User: The target is an M24 family metallopeptidase from Staphylococcus.

Target sequence: MIVKTDEELQALKEIGYICAKVRDTMKEATKPGVTTRELDHIAKDLFEEHGAISAPIHDENFPGQTCISVNEEVAHGIPGKRVIREGDLVNIDVSALKNGYYADTGISFVVGKSDQPLKQKVCDVANNINKVGCILCGGVGGGGRMGYI

Starting binder: GPTPDEFVQLVADLFDFRFNEEQILETLISVSNMAMNLAKSISRKEAKEIEKRLKKIFKENAHKLDEDNLFFMQVFLFTVIHILFYH

In silico complex, binder last:
């Protein structure tokens, strides 16, 4: 959609804020010993708190609130029993809707305190590419309204 | 832009290179731009099919890569598959 009113803009900012908060909270909680299911429960609680709905669940009946992919899982990982370990590469993809307005955001990062500047740099470049490719947080999780500013 | 087959073959060919740091970053950017162009011309069904092909290629070819290039390819695939699902 093309954003035409202040109300539409605020609705897109609202769902964008919620998705970013979920993404950042999940990232902060990603530590060795945590399962991807436990991380996904963070998203469930925050969506309920803010009145948002997981887009993968709503539009495709995905068996998780978010997509969490670890190392070789490549894409669209289903939250489950997999235990996070030091040095894991984790991608978290958060997509949700509220009042018919969608947002999508994601992040890739390495778990732990290891000083691996090349790996950090690769993740930083990848995360920036996704921001440029979807300025308005345009997720594709399903039907509804995605805004462009 | 590339066709789906051309893009999948391009990704497959990356497993036969050994990239240094600068080449890793340049390749990530340039191939991601190709993925953005491809994403404009494919359906969601086609994106799902490309995802399956890329996962198979990764599974079959990951053993060819050293540690740095394996990490790069994993981040790269997260990135380009995400792009393919945006239209």
């Amino acid at each position: 959609m093309i954003v035409k009113t202040d109300e539409e803009l605020q609705a897109l900012k609202e769902i964008g804020y919620i998705c970013a908060k979920v993404r950042d909270t999940m990232k902060e909680a990603t530590k060795p010993g945590v399962t991807t299911r436990e991380l996904d429960h963070i998203a469930k609680d925050l969506f309920e708190e803010h009145g948002a709905i997981s887009a993968p669940i709503h539009d495709e009946n995905f068996p998780g609130q978010t997509c969490i992919s670890v190392n070789e899982e490549v894409a669209h990982g289903i939250p489950g029993k997999r235990v996070i370990r030091e040095g894991d590469l984790v991608n978290i993809d958060v997509s949700a809707l509220k009042n018919g307005y969608y947002a999508d955001t994601g992040i890739s990062f390495v778990v732990g305190k290891s000083d691996q500047p090349l790996k950090q740099k690769v993740c930083d470049v990848a995360n920036n590419i996704n921001k440029v490719g979807c300025i308005l947080c345009g997720g594709v999780g399903g039907g509804g309204r995605m805004g462009y500013i | 832009g590339p066709t789906p087959d051309e893009f999948v073959q391009l990704v497959a060919d990356l497993f036969d290179f050994r990239f240094n740091e600068e080449q890793i970053l340049e390749t990530l950017i340039s191939v991601s731009n190709m993925a953005m162009n491809l994403a404009k011309s494919i359906s969601r069904k086609e994106a799902k099919e490309i995802e399956k092909r890329l996962k198979k290629i990764f599974k079959e070819n990951a053993h060819k890569l050293d540690e740095d290039n394996l990490f790069f390819m994993q981040v790269f695939l997260f990135t380009v598959i995400h792009i393919l699902f945006y239209h």

All structures and binding outcomes here are computed, not measured.

Round 1 mutates the binder with I29->Y/F71->W/Q74->I. I29 touches target V125, Q74 touches target N71, and F71 sits among target L89, V110, K119, V122 and C123. Does this undermine what the starting binder does well?

Reply: Yes, predicted binding suffers badly, so the start remains the incumbent. Y29 adds target I129 and I74 adds target L89, but W71 loses target V122. Tryptophan may fit this largely hydrophobic pocket poorly, though its effect is not isolated.

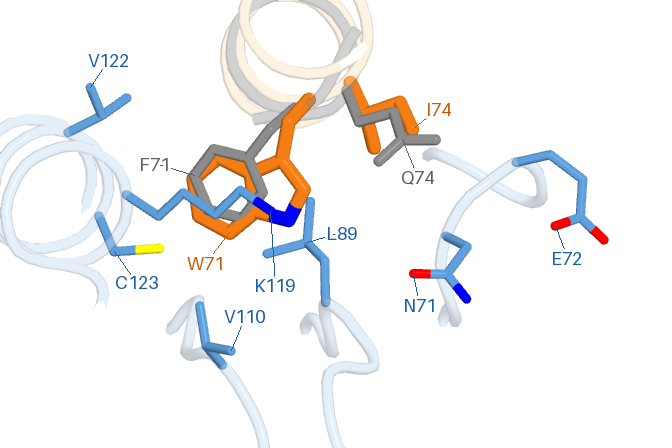
F71->W and Q74->I near target N71, L89 and V122, with old side chains gray, new ones orange and target residues blue. Dashes in these pictures mark polar contacts in a single prediction; the discussion ignores those that don't recur across predictions.

User: Round 2 is R44->T/L77->M/F85->I. R44 forms a salt bridge with target E60, L77 touches target V74, and F85 meets target H76 and V140. Is the binder worse afterward?

Reply: Yes, it is predicted to bind far worse. M77 keeps its contact, but T44 loses the bridge and I85 only grazes target H76. Either loss could contribute.

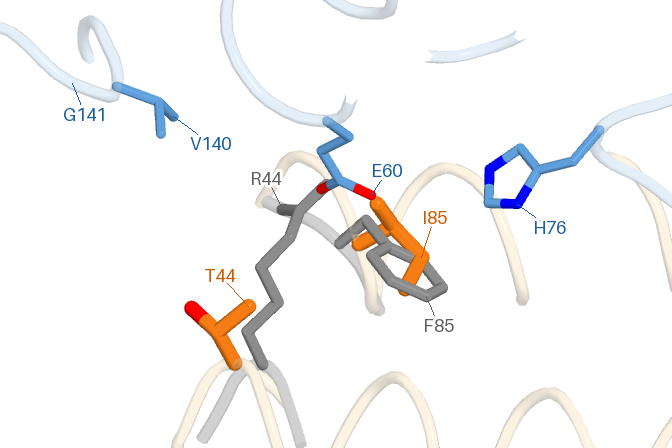
F85->I and R44->T with target E60, H76 and V140.

User: Round 3 is L28->F/K55->M/L77->I/F85->M. Binder L77 and F85 start as before. L28 lies against target V125, A126 and I129, and K55 hydrogen-bonds to the target's A75 backbone. Is binding left intact?

Reply: No, modelled binding is greatly impaired. I77 still meets target V74, but F28 loses target I129, M55 cannot make lysine's hydrogen bond, and M85 has no stable partner. The damage may be cumulative.

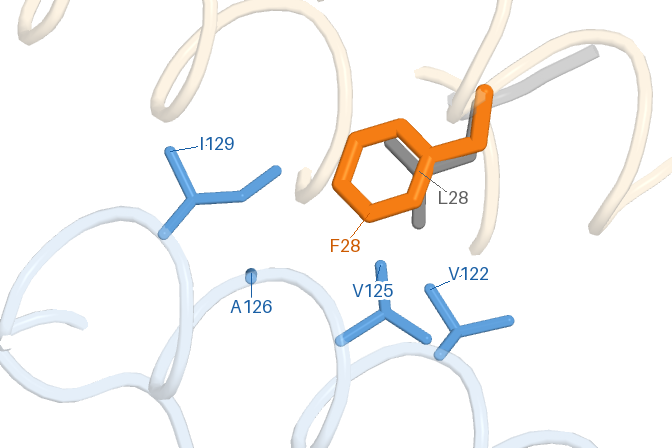
L28->F beside target V125, A126 and I129.

User: Round 4 is E21->Q/K48->I/L77->M/F85->K. Besides revisiting binder L77 and F85, it replaces E21, which touches target L118, and K48, which pairs with target E60. Is it deleterious?

Reply: Yes, it is predicted to be. Q21 and M77 keep their contacts, and K85 trades its packing for a salt bridge to target D93. That apparently cannot offset losing both the ring and the bridge to target E60.

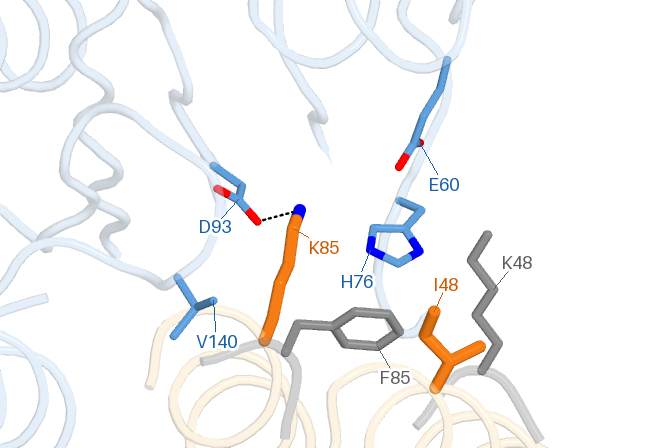
F85->K and K48->I with target E60, H76 and D93.

User: Round 5 is E51->W/F71->Y/F78->I. E51 hydrogen-bonds to target H76, F71 fills its pocket, and F78 covers target S69, V74, L89 and N91. Does this undermine the incumbent?

Reply: Yes, severely in the prediction. The binder cannot be placed reliably, so there are no new contacts to explain why.

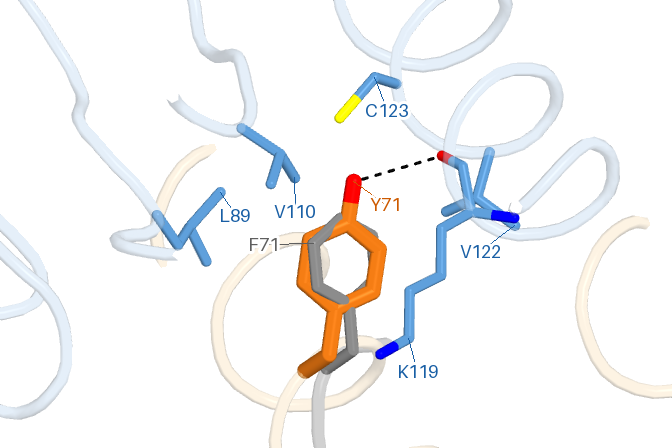
F71->Y with target L89, V110 and V122.

User: Round 6 is K55->F/H82->L. K55 rests on target V74 and A75, bonding to the latter's backbone, while H82 skims target D93, D104 and N130. Is this a worse binder?

Reply: Yes, computed binding is much weaker. F55 keeps the packing without the hydrogen bond, L82 meets target G106 and N130, and binder R44 loses its bridge. These polar surroundings may suit hydrophobic replacements poorly.

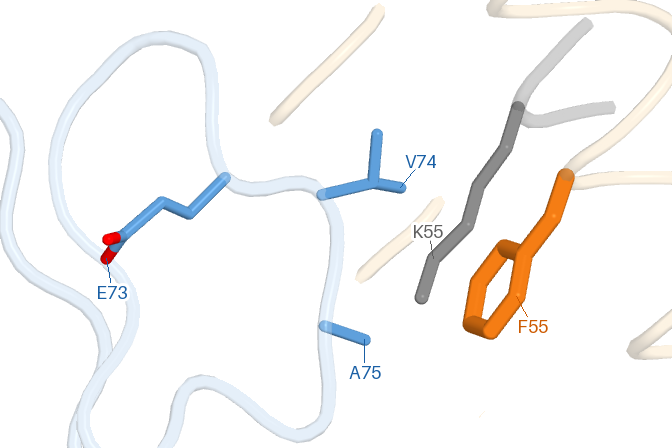
K55->F beside target E73, V74 and A75.

User: Round 7 is A62->R/E67->D/Q74->I/F78->N. A62 has no stable contact, E67 pairs with target K119, Q74 touches target N71, and F78 covers the patch around target V74 and N91. Does binding stay intact?

Reply: Yes, and it is predicted to improve, making this the incumbent. R62 brushes target E72, D67 keeps the bridge, and I74 adds target L89. N78 hydrogen-bonds to target N91 and the target's V74 backbone, plausibly satisfying polar groups that a ring cannot. No single mutation can be credited.

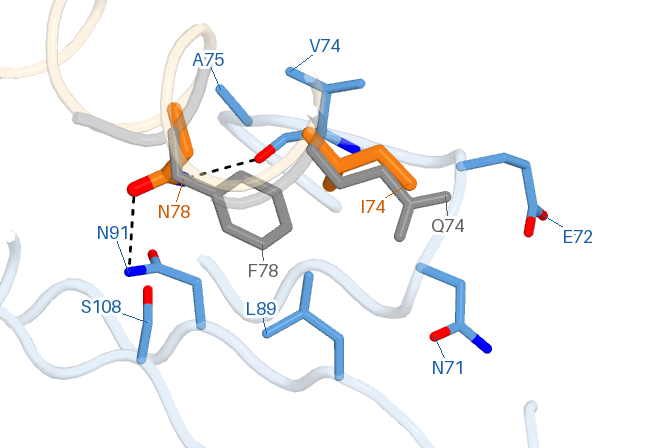
F78->N and Q74->I with target N71, V74, L89 and N91.

User: Round 8 is N78->D/F85->K. N78 makes those hydrogen bonds, and F85 leans on target H76. Is this deleterious?

Reply: Yes, expected binding drops. D78 bonds to the target's A75 backbone instead, and K85 hardly reaches target H76. Partly burying a charge or removing the ring could be responsible.

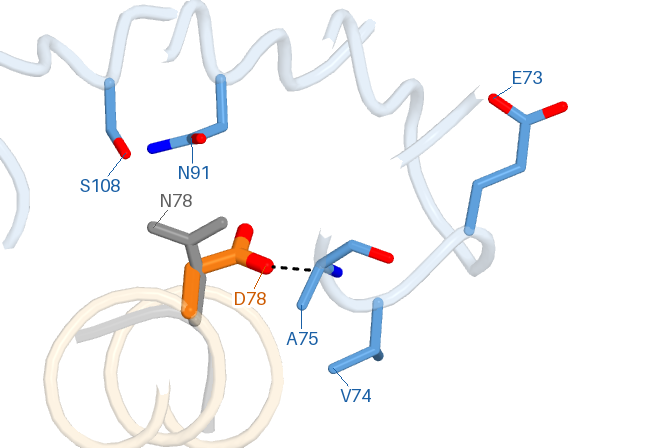
N78->D near target V74, A75 and N91.

User: Round 9 is L28->F/D67->I. L28 touches target V125, A126 and I129, and D67 pairs with target K119. Does this undermine the incumbent?

Reply: Yes, predicted binding weakens. I67 loses the bridge. F28 adds target V122, but binder L25, I29 and S32 lose contacts, suggesting that the ring crowds its neighbors off the target helix.

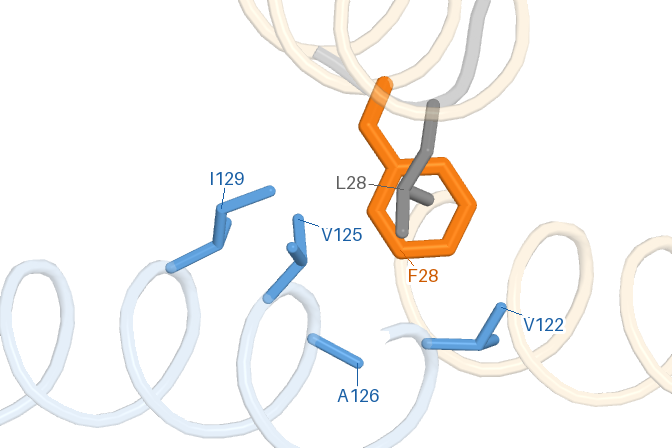
L28->F against target V122, V125, A126 and I129.

User: Round 10 is I29->L/F71->L/I81->K. I29 touches target V125, F71 occupies its pocket, and I81 touches target A75. Is the binder worse?

Reply: Yes, far worse by prediction. L29 shifts to target I129 and K81 gains a bridge to target D93, but L71 reaches only target L118 and K119. Vacating the hydrophobic pocket is a likely cost.

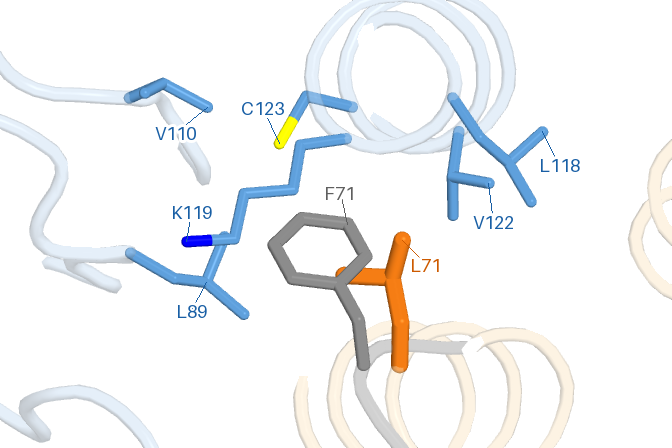
F71->L with target L89, V110, L118 and K119.

User: Round 11 is N33->Q/N69->F. Neither asparagine touches the target consistently. Is binding left intact?

Reply: Yes, modelled binding is essentially untouched, and the incumbent stays. Neither replacement engages the target. Binder N78 loses its hydrogen bond to target N91, so that bond may be dispensable.

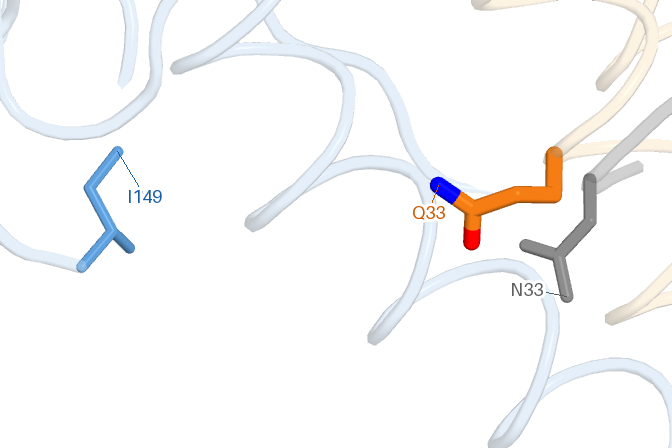
N33->Q with target I149.

User: Round 12 is I74->V/I83->S. I74 contacts target N71 and L89, and I83 grazes target I129. Is this deleterious?

Reply: Yes, according to the prediction. The new valine keeps the same partners, S83 disengages, and binder Y86 loses packing against target D104. Smaller side chains may fit more loosely, but the contacts explain little.

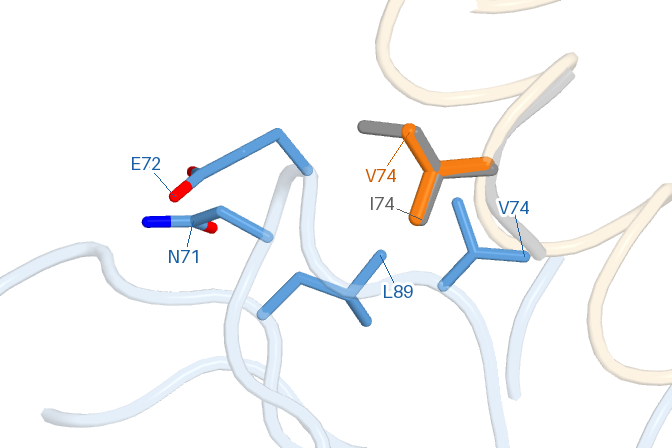
Binder I74->V near target N71 and L89.

User: Round 13 is L25->R/I74->Q/V75->F/T79->F. L25 touches target K121, V122 and V125; I74 meets target N71 and L89; V75 meets target L89 and V122; T79 skims target A126, I129 and N130. Does this undermine the incumbent?

Reply: Yes, computed binding falls sharply. R25 retains only target V125, and Q74 only target L89. Both rings find new partners, including target L136, but the binder shifts, perhaps displaced by their bulk.

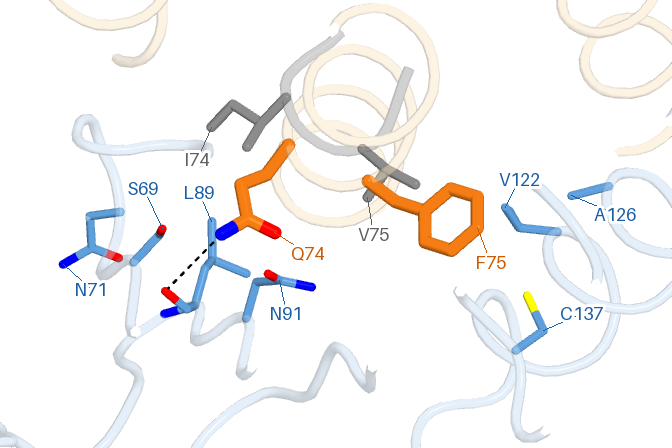
V75->F and I74->Q with target N71, L89, V122 and C137.

User: Round 14 is A47->K/F85->Y. A47 has no stable partner, and F85 rests on target H76. Is the binder worse?

Reply: No, it is predicted to bind better and becomes the incumbent. K47 makes no lasting contact, and Y85 stays on target H76. Binder H82 gains target D93 and T105, and binder L77 regains target V74, so the benefit may be indirect.

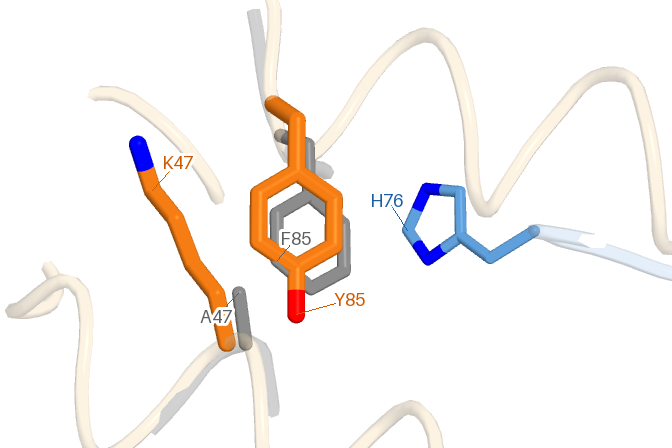
F85->Y and A47->K with target H76.

User: Round 15 is M36->Q/I81->F/Y86->Q. M36 grazes target I129, I81 touches target A75, and Y86 lies on target D104 while bonding to the target's N130 backbone. Does binding stay intact?

Reply: No, predicted binding is impaired. Q36 changes little and F81 adds target V74. Q86 hydrogen-bonds to target D104, but tyrosine's contacts disappear, as do binder H87's bonds to that aspartate, probably a poor trade.

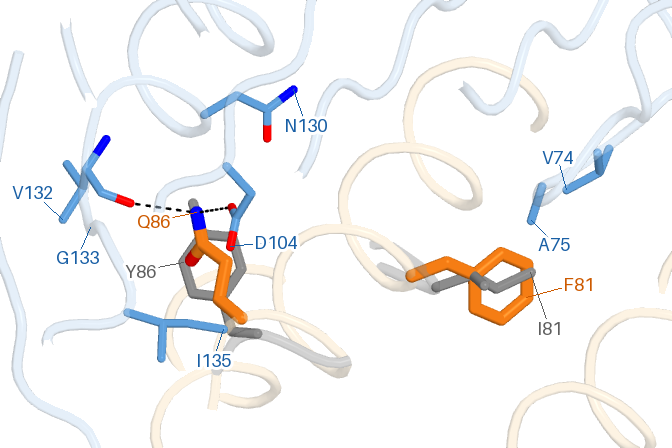
Y86->Q and I81->F with target V74, A75, D104 and N130.

User: Round 16 is L28->K/F58->W/F71->L/I83->F. L28 touches target V125, A126 and I129; F58 covers target E72 and V74; F71 fills its pocket; I83 skims target I129 and N130. Is this deleterious?

Reply: Yes, strongly so in the prediction, and no dependable arrangement emerges. A charge facing hydrophobic residues and an underfilled pocket are possible causes, with no contacts to confirm them.

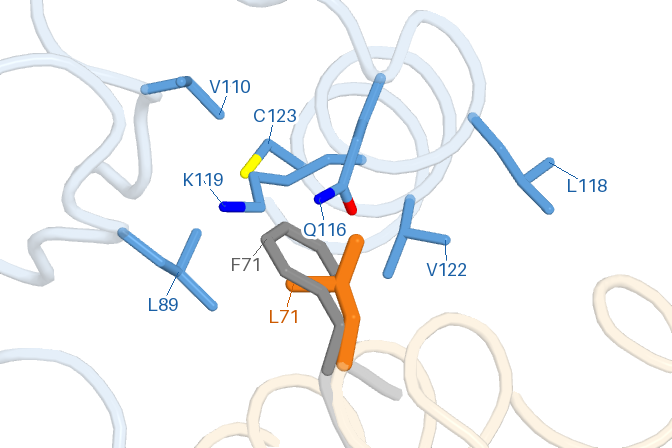
F71->L with target L89, V110, V122 and C123.

User: Round 17 is E21->K/I29->K/H87->F. E21 pairs with target K121, I29 touches target V125, and H87 lies on target Y102 and hydrogen-bonds to target D104. Does this undermine the incumbent?

Reply: Yes, expected binding is far weaker. The lysines keep their predecessors' packing, but K21 loses the bridge and may repel target K121. F87 merely brushes target G133, giving up what looks like a polar anchor.

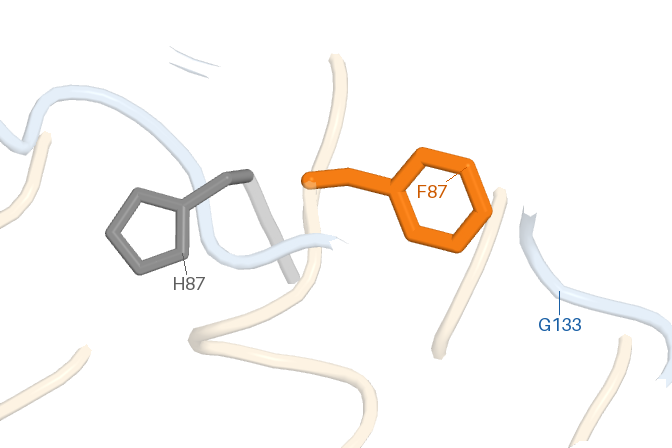
H87->F near target G133, with the old binder overlaid on the new pose.

User: Round 18 is I24->M/F76->L/Y85->F. I24 grazes target L118 and V122, F76 has no stable partner, and Y85 rests on target H76. Is the binder worse?

Reply: No, it is predicted to bind better and becomes the incumbent. M24 settles against target L118, L76 stays uninvolved, and F85 keeps target H76. Binder H87 also gains a hydrogen bond to target S95. Methionine's reach may help, though its effect is not isolated.

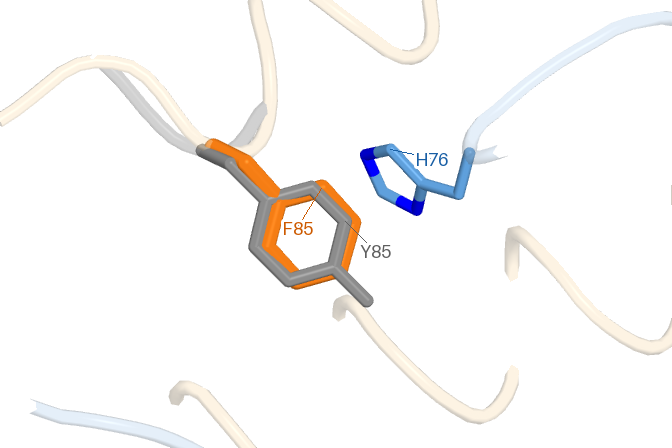
Y85->F beside target H76.

User: Which design is best overall, and what does this target want?

Reply: The round 18 design, which also inherits the mutations of round 7 and A47->K, is predicted to bind far better than the start.

Its sequence: GPTPDEFVQLVADLFDFRFNEEQMLETLISVSNMAMNLAKSISRKEKKEIEKRLKKIFKENRHKLDDDNLFFMIVLLNTVIHILFYH

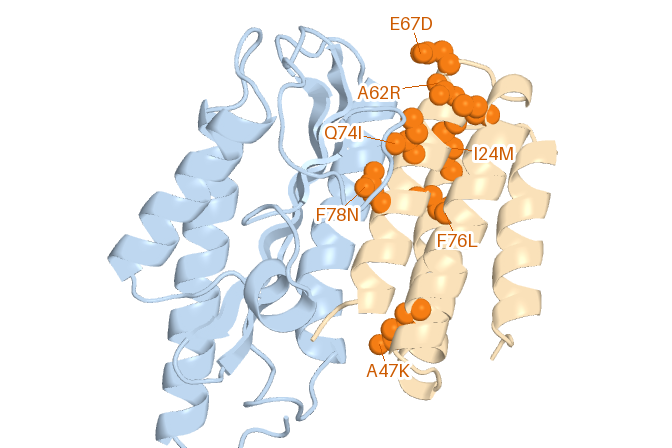
The whole final complex, with the target pale blue, the binder pale orange and side chains that differ from the start as orange spheres.

Because mutations come in groups, individual preferences are inferred. The predictions favor a hydrophobic center, with binder F71 in the pocket around target L89, V110 and V122, flanked by binder I74 and V75. Aliphatic binder M24, L25, L28 and I29 line the target helix from L118 to A126.

Around that center, they favor salt bridges from binder E21 and D67 to target K121 and K119, and from binder R44 and K48 to target E60. They also favor hydrogen bonds from binder K55 and N78 to the target backbone, an aromatic ring at binder position 85 against target H76, and binder H82, Y86 and H87 bonding to target D93, N130 and D104, respectively.

Designs fare worse in the predictions when they replace binder F71, put bulk or charge into the aliphatic positions, or give up those salt bridges and backbone hydrogen bonds, even when they gain contacts elsewhere.